Tuning a minibinder against a bacterial MaoC protein

An exposed stretch of β-sheet poses a mixed chemical problem. Its backbone offers hydrogen bonds in fixed directions, while its side chains place hydrophobic and charged groups close together. The site on this target, a bacterial MaoC protein, is of that kind: mostly strands, with valine, leucine and isoleucine lying near arginine, lysine and aspartate. A binder has to fit this surface while compensating the polar groups that it takes away from water.

Target sequence: MGKCVEEFVVGEVSSSPGRTVTETDIVQYSWVSGDTNPMHTDAEYSARSPLGRRIAHGTLGMSICTGLSARMGQFDGTAIAALGVDEWRFLAPIFIGDTVYLRTTVLSARISASKPDRGVVTRQMELLNQHGDVTQRGLMRTMVYSKEGLAAVTSDEQHNSATAFATEG

Starting minibinder, 82 residues: SDDPNVLVVTARKDGTASARVGRTEVPATSTPTKLMDRRAWIVEATLPNGDRVWVMVIDKGDGSDEVTVDVPLRSDDDADAQ

In silico complex, binder last:
């Protein structure tokens, strides 16, 4: 079970496992996004570029951040919605074969007075390569249950399940 | 920033804190801490609508006695994900 809004410690730094970026990732992302720019898809074109080889789409790096975040489990069962991304910067290229790691820092938490079942957590997201270089950095905001909100939802689910079994008997 | 959708938070080396939304000051307290060997503060503020906010403020390392950060309070943070 992940964390409710009260359980996020402002200032806490967390890291993900590594994830190697493959040619398959870039090919599939080109298809799903429609971004077939030769800087991502054409080895000969990229070899002549200043970067010297194909690079991952910047937005693929953002997508990988969300996947690595999911593997960290901090929002399992407690996330209500993604609210936004702010101040995202692409700082260094990600090449085929690079292994990337997500580092998150909790920058703020807010608990709603009018809706005490939830709050908002803002994290700095940093995507690092195997050399420790920060390739991307930005903010992600997530709406999460409060402890009160999660308890109410969990109690309702148990009540509904118990009622369903009783009516089947 | 005097934007009514931004919380402006100031943490000071003397242990005091201040915060405002637009031109309205709001109650704020700070707790000293560290982030990766850097001086920092956790500032707790109560917004005019009663929301409680905790913000990490990290010393810039430039010798200043205070650090100010802007925290966006856009309305879409209130469950506008529907």
């Amino acid at each position: 079970m992940g964390k409710c809004v009260e359980e996020f410690v402002v200032g806490e730094v967390s890291s993900s496992p590594g994830r190697t970026v493959t040619e398959t990732d870039i090919v599939q992302y080109s298809w799903v996004s429609g971004d077939t720019n030769p800087m991502h898809t054409d080895a000969e074109y990229s070899a002549r570029s200043p970067l010297g080889r194909r690079i991952a789409h910047g937005t693929l790096g953002m997508s990988i951040c969300t996947g690595l975040s999911a593997r960290m489990g901090q929002f399992d069962g407690t996330a209500i919605a993604a609210l936004g991304v702010d101040e995202w910067r692409f700082l260094a290229p990600i090449f085929i074969g690079d292994t990337v790691y997500l580092r998150t820092t909790v920058l703020s938490a807010r608990i709603s007075a009018s809706k005490p079942d939830r709050g908002v957590v803002t994290r700095q997201m940093e995507l690092l390569n195997q050399h420790g270089d920060v390739t991307q950095r930005g903010l992600m905001r997530t709406m999460v249950y409060s402890k009160e909100g999660l308890a109410a939802v969990t109690s309702d689910e148990q009540h509904n399940s118990a009622t369903a079994f009783a009516t089947e008997g | 920033s005097d934007d009514p959708n931004v919380l402006v938070v100031t943490a000071r080396k003397d242990g005091t804190a201040s915060a405002r939304v637009g031109r309205t000051e709001v109650p704020a307290t700070s707790t000293p801490t560290k982030l990766m060997d850097r001086r920092a503060w956790i500032v707790e503020a109560t917004l005019p609508n009663g929301d409680r906010v905790w913000v990490m403020v990290i010393d810039k390392g430039d010798g200043s006695d205070e650090v100010t950060v802007d925290v966006p309070l856009r309305s879409d943070d209130d469950a506008d994900a529907q």

All structures here are computed, and every verdict on binding is a prediction from a modeled interface, not a measurement.

In the starting model, the binder's fifth strand pairs with a target strand, with backbone hydrogen bonds from binder R52, W54 and M56 to target I111, A109 and L107, respectively. A charged loop near the binder's C-terminus lies against target D86, R110, K115 and R141. Each variant carries one mutation in the binder and is compared with the reference, the best design so far, which at first is the starting design.

1. I to Y at position 42 is predicted to weaken binding. In the reference, this isoleucine on the binder's fourth strand rests against target V10. With tyrosine, the model cannot place the binder reliably, so there are no new contacts to interpret. One plausible reading is that a large phenolic ring does not fit the space beside V10. I42 stays.

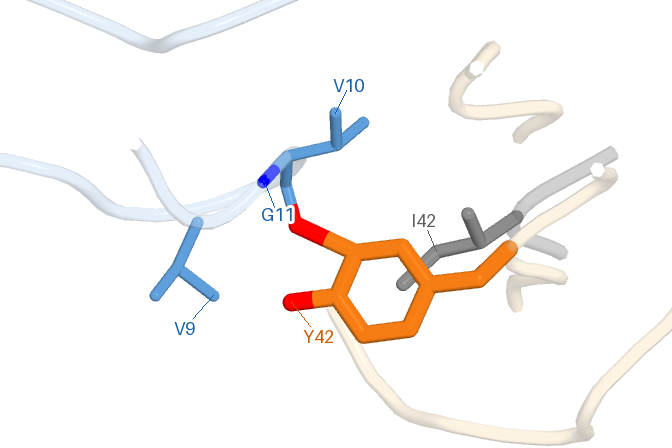
I to Y at position 42 near target V9, V10 and G11, with the old side chain in gray, the new one in orange and target residues in blue. In every panel, a dashed line is a polar contact in that particular model; the text follows the consensus of the predictions, so the two can differ.

2. A to Q at position 79 is predicted to be neutral. The alanine, in the binder's C-terminal loop, only grazes target K115, and glutamine finds no lasting partner on the target. A polar side chain here can probably remain in water at little cost or benefit. The reference is unchanged.

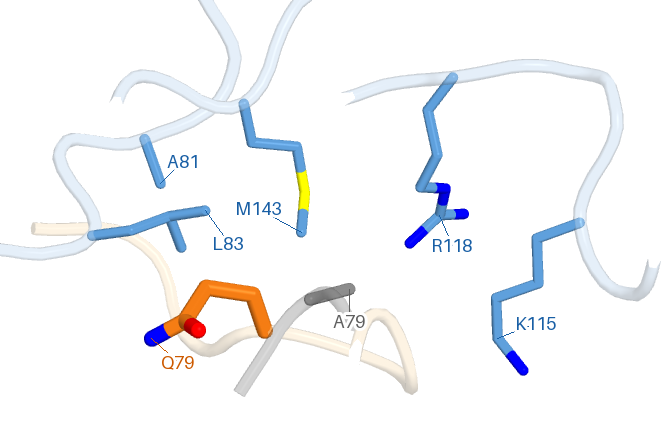
A to Q at position 79, shown with target A81, L83, K115, R118 and M143.

3. With G to L at position 50, predicted affinity stays about the same. Both residues, on the binder's fifth strand, make only glancing contact with target A113. Added hydrophobic surface generally helps when it is buried against something, and this leucine seems to find little to cover. The reference keeps glycine.

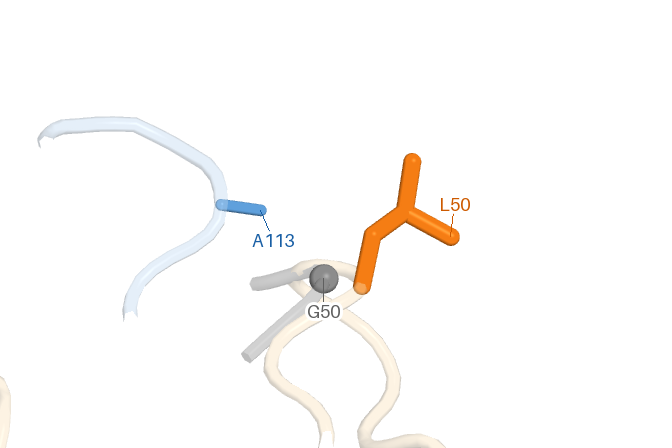
G to L at position 50 beside target A113.

4. V to M at position 55 is predicted to destabilize the complex. The valine sits in the pairing strand and lightly brushes target V10, L107 and S108, while the methionine variant has no dependable bound arrangement. Such faint contacts do not explain the loss. Because β-branched residues favor extended backbones, valine may help hold the strand in shape, and it is retained.

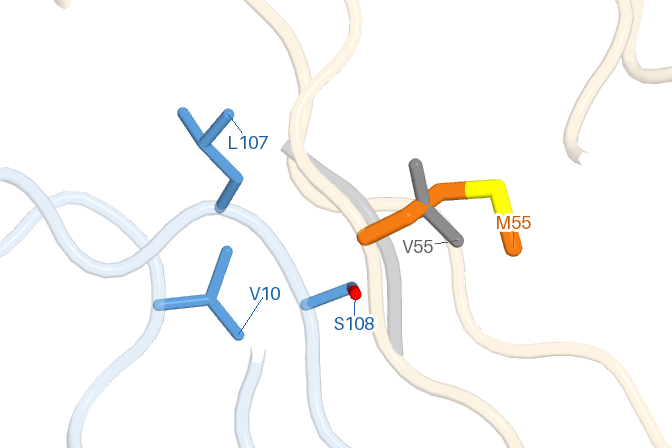
V to M at position 55 with target V10, L107 and S108.

5. I to Q at position 42 is predicted to be strongly deleterious. Isoleucine offers target V10 a hydrocarbon surface, and with glutamine the binder's placement becomes uncertain. An amide is costly to remove from water unless it gains hydrogen bonds, which a valine side chain cannot supply. Together with the tyrosine result, this suggests that the position suits a compact, nonpolar residue. The starting design remains the reference.

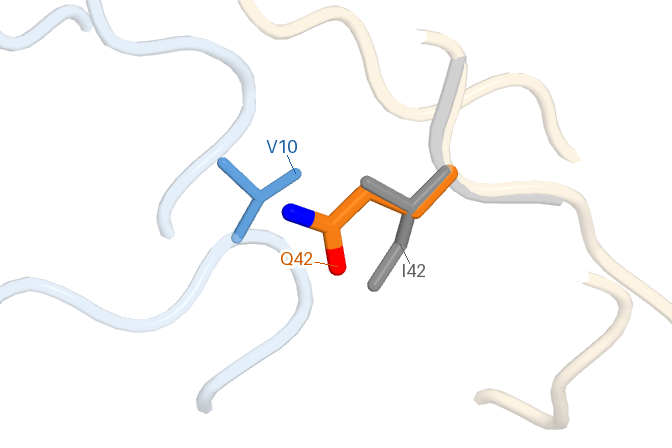
I to Q at position 42 near target V10, with the variant laid onto the reference's pose.

6. I to V at position 42 is predicted to strengthen binding greatly. Valine keeps the contact with target V10, and elsewhere binder A79 now settles against target K115. The new side chain is still hydrophobic and β-branched, but one carbon smaller. It may let the binder seat more comfortably, although the contacts alone do not account for the size of the gain. This variant becomes the reference.

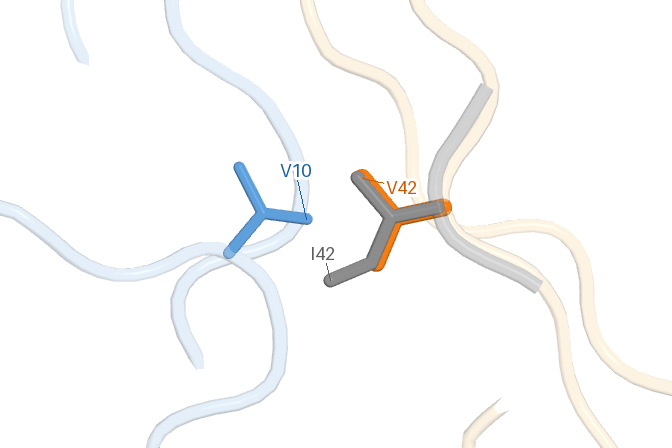
I to V at position 42 next to target V10.

7. For D to L at position 51, predicted affinity falls sharply. The aspartate, on the fifth strand, lies against target R110 and S112, forms a salt bridge with R110 and hydrogen-bonds to the backbone of target A113. The leucine variant yields no trustworthy docked structure. Leucine has a similar branched outline but can make neither polar interaction, so the carboxylate is probably what matters. D51 is kept.

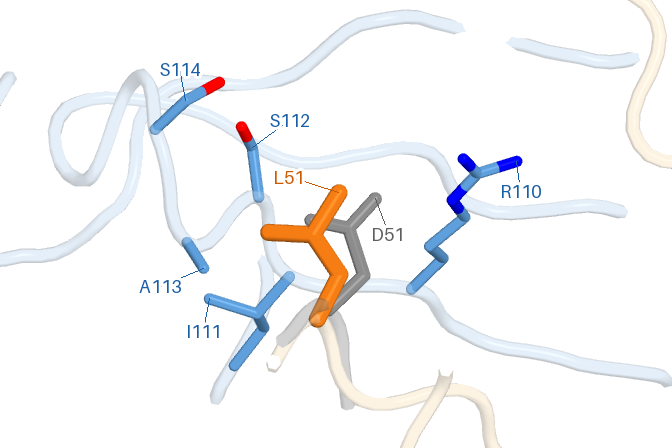
D to L at position 51, overlaid on the reference's pose, with target R110, I111, S112, A113 and S114.

8. R to Q at position 74 is predicted to weaken binding. This loop arginine forms a salt bridge with target D86 and lies against target R141, despite their like charges. Glutamine holds no steady contact with the target. The salt bridge from binder D76 to R141 also disappears, as does the contact of binder A79 with target K115. Any relief from charge repulsion appears to be outweighed by the lost interactions, and arginine stays.

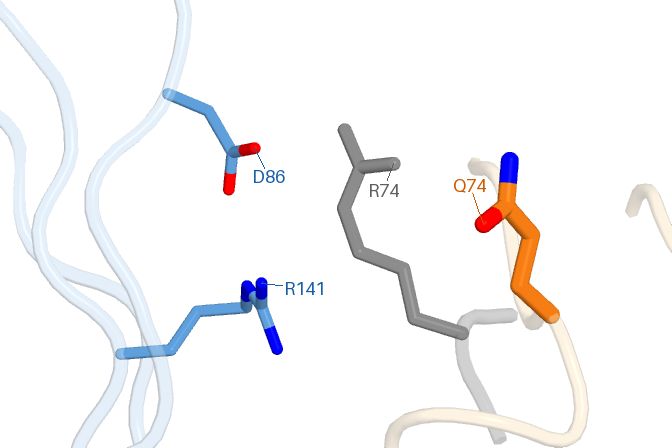
R to Q at position 74 with target D86 and R141.

9. L to V at position 35 is predicted to stabilize the complex. On the binder's third strand, leucine contacts target T105, whereas valine contacts target G11. Binder M56 adjusts too, gaining target T105 and leaving target V10. Glycine has no side chain, so a short hydrophobic residue may fit closely over its backbone, though the benefit could also come from the neighboring rearrangement. V35 joins V42 in the reference.

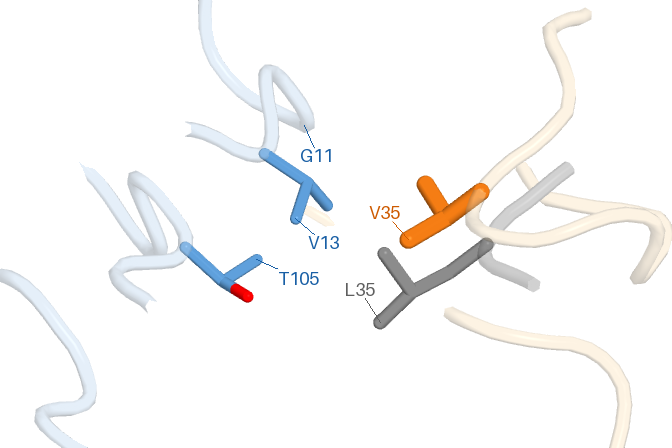
L to V at position 35 among target G11, V13 and T105.

10. W to Q at position 54 is predicted to be deleterious. From the pairing strand, tryptophan covers target V10, A109 and I111. Glutamine preserves the backbone hydrogen bond with A109 but packs only against V10, while binder R52 picks up contact with I111. A flexible polar amide is probably a poor substitute for an aromatic face on this hydrophobic patch. The reference retains W54.

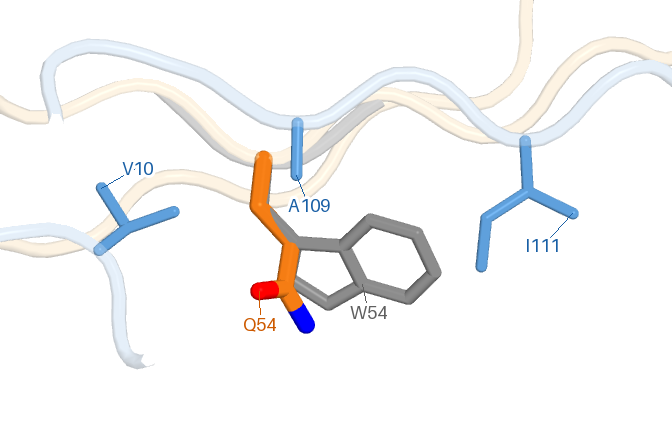
W to Q at position 54 with target V10, A109 and I111.

11. R to Y at position 74 leaves predicted affinity essentially level. Tyrosine cannot form arginine's salt bridge with target D86, but it lies against both D86 and target R141 without bringing a positive charge. Binder D76 and D77 lose their salt bridges to R141, and D77 loses contact with target V120. Ring packing and reduced repulsion may offset these losses. The mutation is not carried forward.

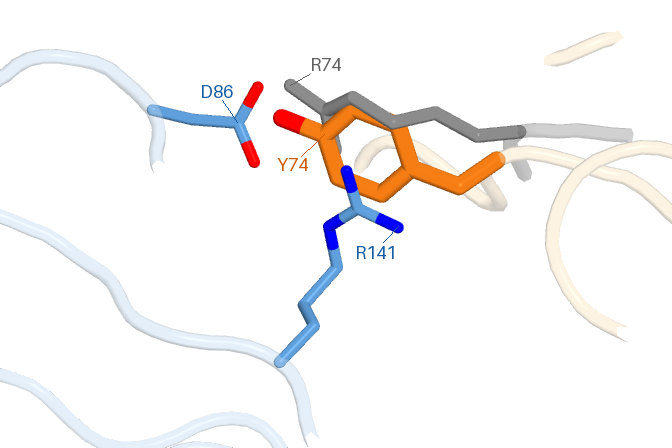
R to Y at position 74 alongside target D86 and R141.

12. L to F at position 47 is predicted to destabilize the complex severely. Either side chain, on the fourth strand, only skims target R110, so direct contact explains little. The visible change is indirect: binder D51 stops packing against R110. The larger, rigid ring may disturb the binder around that aspartate, a reminder that a residue at the margin can affect one at the center. Leucine remains.

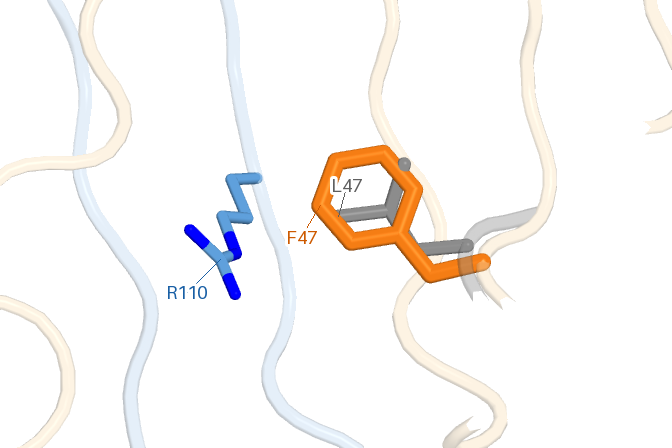
L to F at position 47 near target R110.

13. With R to D at position 74, predicted affinity falls. Reversing the charge exchanges the salt bridge with target D86 for one with target R141. That looks attractive if R141 is considered alone, but it gives up D86 and puts a carboxylate in the vicinity of that acidic residue. Engaging both target residues, as arginine and tyrosine do, seems preferable. The reference keeps R74.

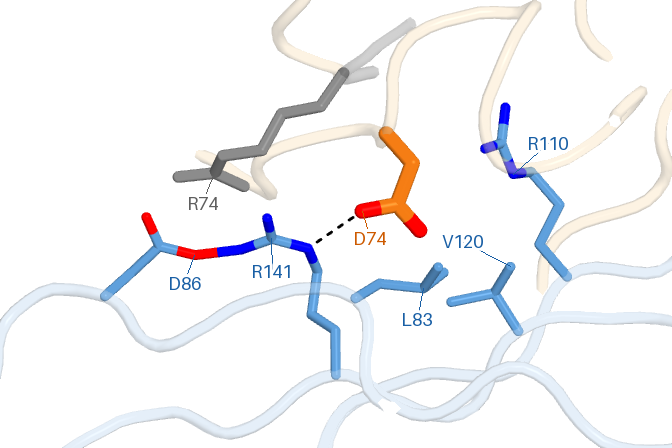
R to D at position 74, shown with target L83, D86, R110, V120 and R141.

14. R to P at position 74 is predicted to weaken binding greatly. Proline still touches target R141 and makes a backbone hydrogen bond to target R110, but the link to target D86 is gone. Binder D77 loses both target V120 and its salt bridge to R141, and binder M36 loses target R103. Proline restricts backbone geometry, so a reshaped loop may explain why the losses spread beyond the mutated site. The variant is set aside.

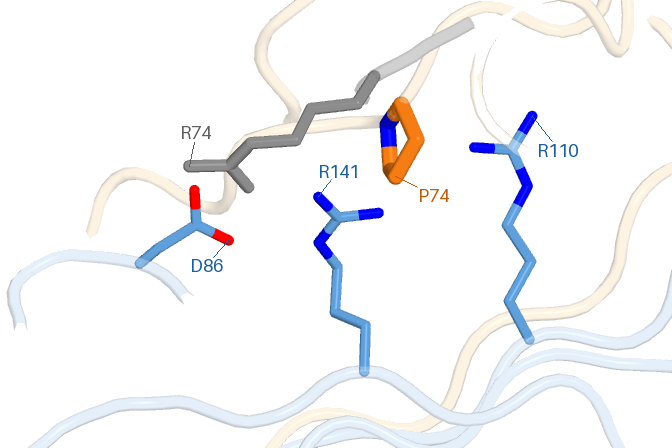
R to P at position 74 with target D86, R110 and R141.

15. M to Q at position 36 is predicted to be highly deleterious. This loop methionine nestles against target V13 and R103, both of which glutamine hardly reaches. The two side chains are similar in length, which points to polarity as the likely cause. A thioether can lie against valine and the hydrocarbon part of arginine, whereas an amide tends to stay hydrated. M36 is retained.

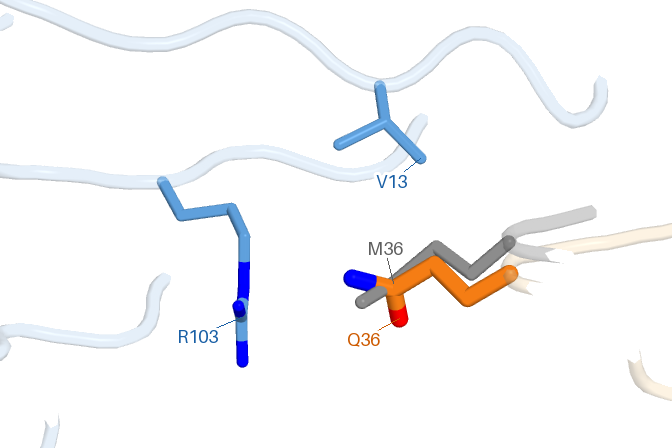
M to Q at position 36 beside target V13 and R103.

16. M to L at position 56 is predicted to be beneficial. Leucine keeps this strand position's contacts with target G11 and L107, including the backbone hydrogen bond to L107, and gives up target T105. Elsewhere, binder D80 comes to rest against target K115. Leucine has fewer rotatable bonds than methionine and may cost less to fix in place, although the loop contact could contribute as well. The reference now carries V35, V42 and L56.

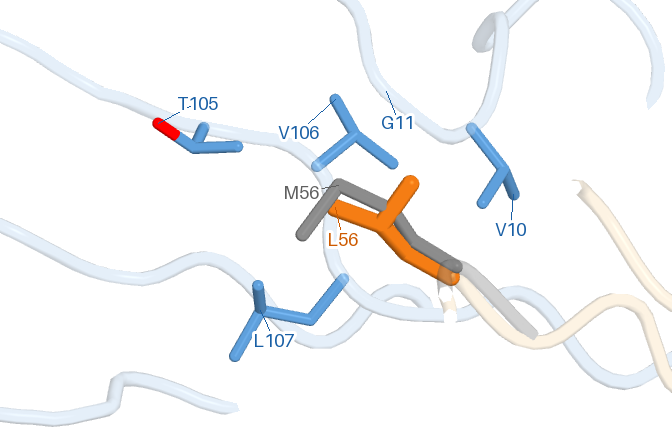
M to L at position 56 with target V10, G11, T105, V106 and L107.

17. D to T at position 78 is predicted to have little effect on binding. In the current reference, this loop aspartate has only marginal contact with target S112, S114 and K115, and threonine has no persistent contact at all. Being near a lysine apparently does not make an acidic residue important by itself. The reference stands.

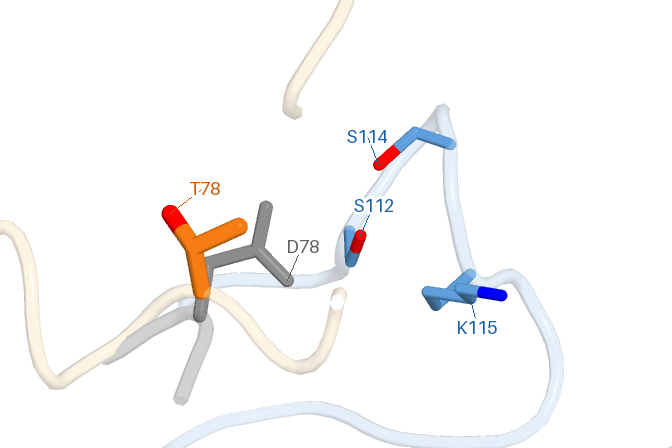
D to T at position 78 near target S112, S114 and K115.

18. W to F at position 54 is predicted to be neutral. Phenylalanine keeps the contact with target V10 and the backbone hydrogen bond with target A109, but no longer packs against A109 or target I111. Binder D80 also loses its packing and salt bridge with target K115. Glutamine makes the same direct contacts at this position yet is predicted to weaken binding, so hydrophobic or aromatic character probably matters more than tryptophan's full reach. W54 stays.

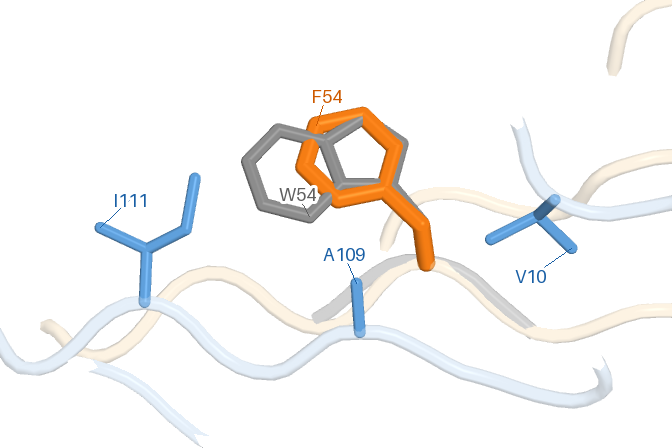
W to F at position 54 with target V10, A109 and I111.

The best design overall is variant 16, which combines L to V at position 35, I to V at position 42 and M to L at position 56. It is predicted to bind far more strongly than the starting design, and its interface is modeled with confidence.

Final sequence: SDDPNVLVVTARKDGTASARVGRTEVPATSTPTKVMDRRAWVVEATLPNGDRVWVLVIDKGDGSDEVTVDVPLRSDDDADAQ

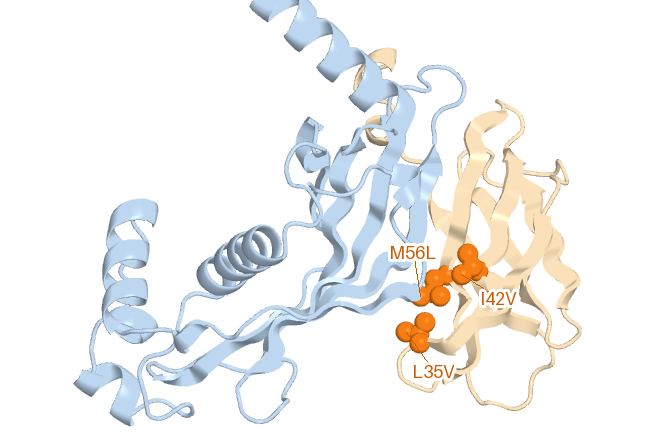
The whole final complex, with the target in pale blue, the binder in pale orange and the side chains that differ from the start as orange spheres.

For this target, the predictions favor a binder strand whose backbone at positions 52, 54 and 56 pairs with target I111, A109 and L107, supported by closely fitted hydrophobic side chains. Over target V10 and G11, they favor compact residues: valine at binder positions 35 and 42, and leucine at 56. Position 54 does best with an aromatic ring, either tryptophan or phenylalanine, and position 36 with methionine against target V13 and R103.

On the charged side of the site, the predictions favor aspartate at binder position 51, where it meets target R110 and the backbone of A113. They also favor a residue at 74 that reaches both target D86 and R141, as arginine and tyrosine do. Binder D76, D77 and D80 add salt bridges in the final model, but no variant tests them individually. Positions 50, 78 and 79 tolerate the mutations tried without a predicted gain.

The changes to avoid, according to the models, are polar replacements such as glutamine at binder positions 36, 42 and 54, loss of the carboxylate at 51, and glutamine, aspartate or especially proline at 74. Larger side chains at 42, 47 and 55 are also disfavored, even though the residues at 47 and 55 scarcely touch the target.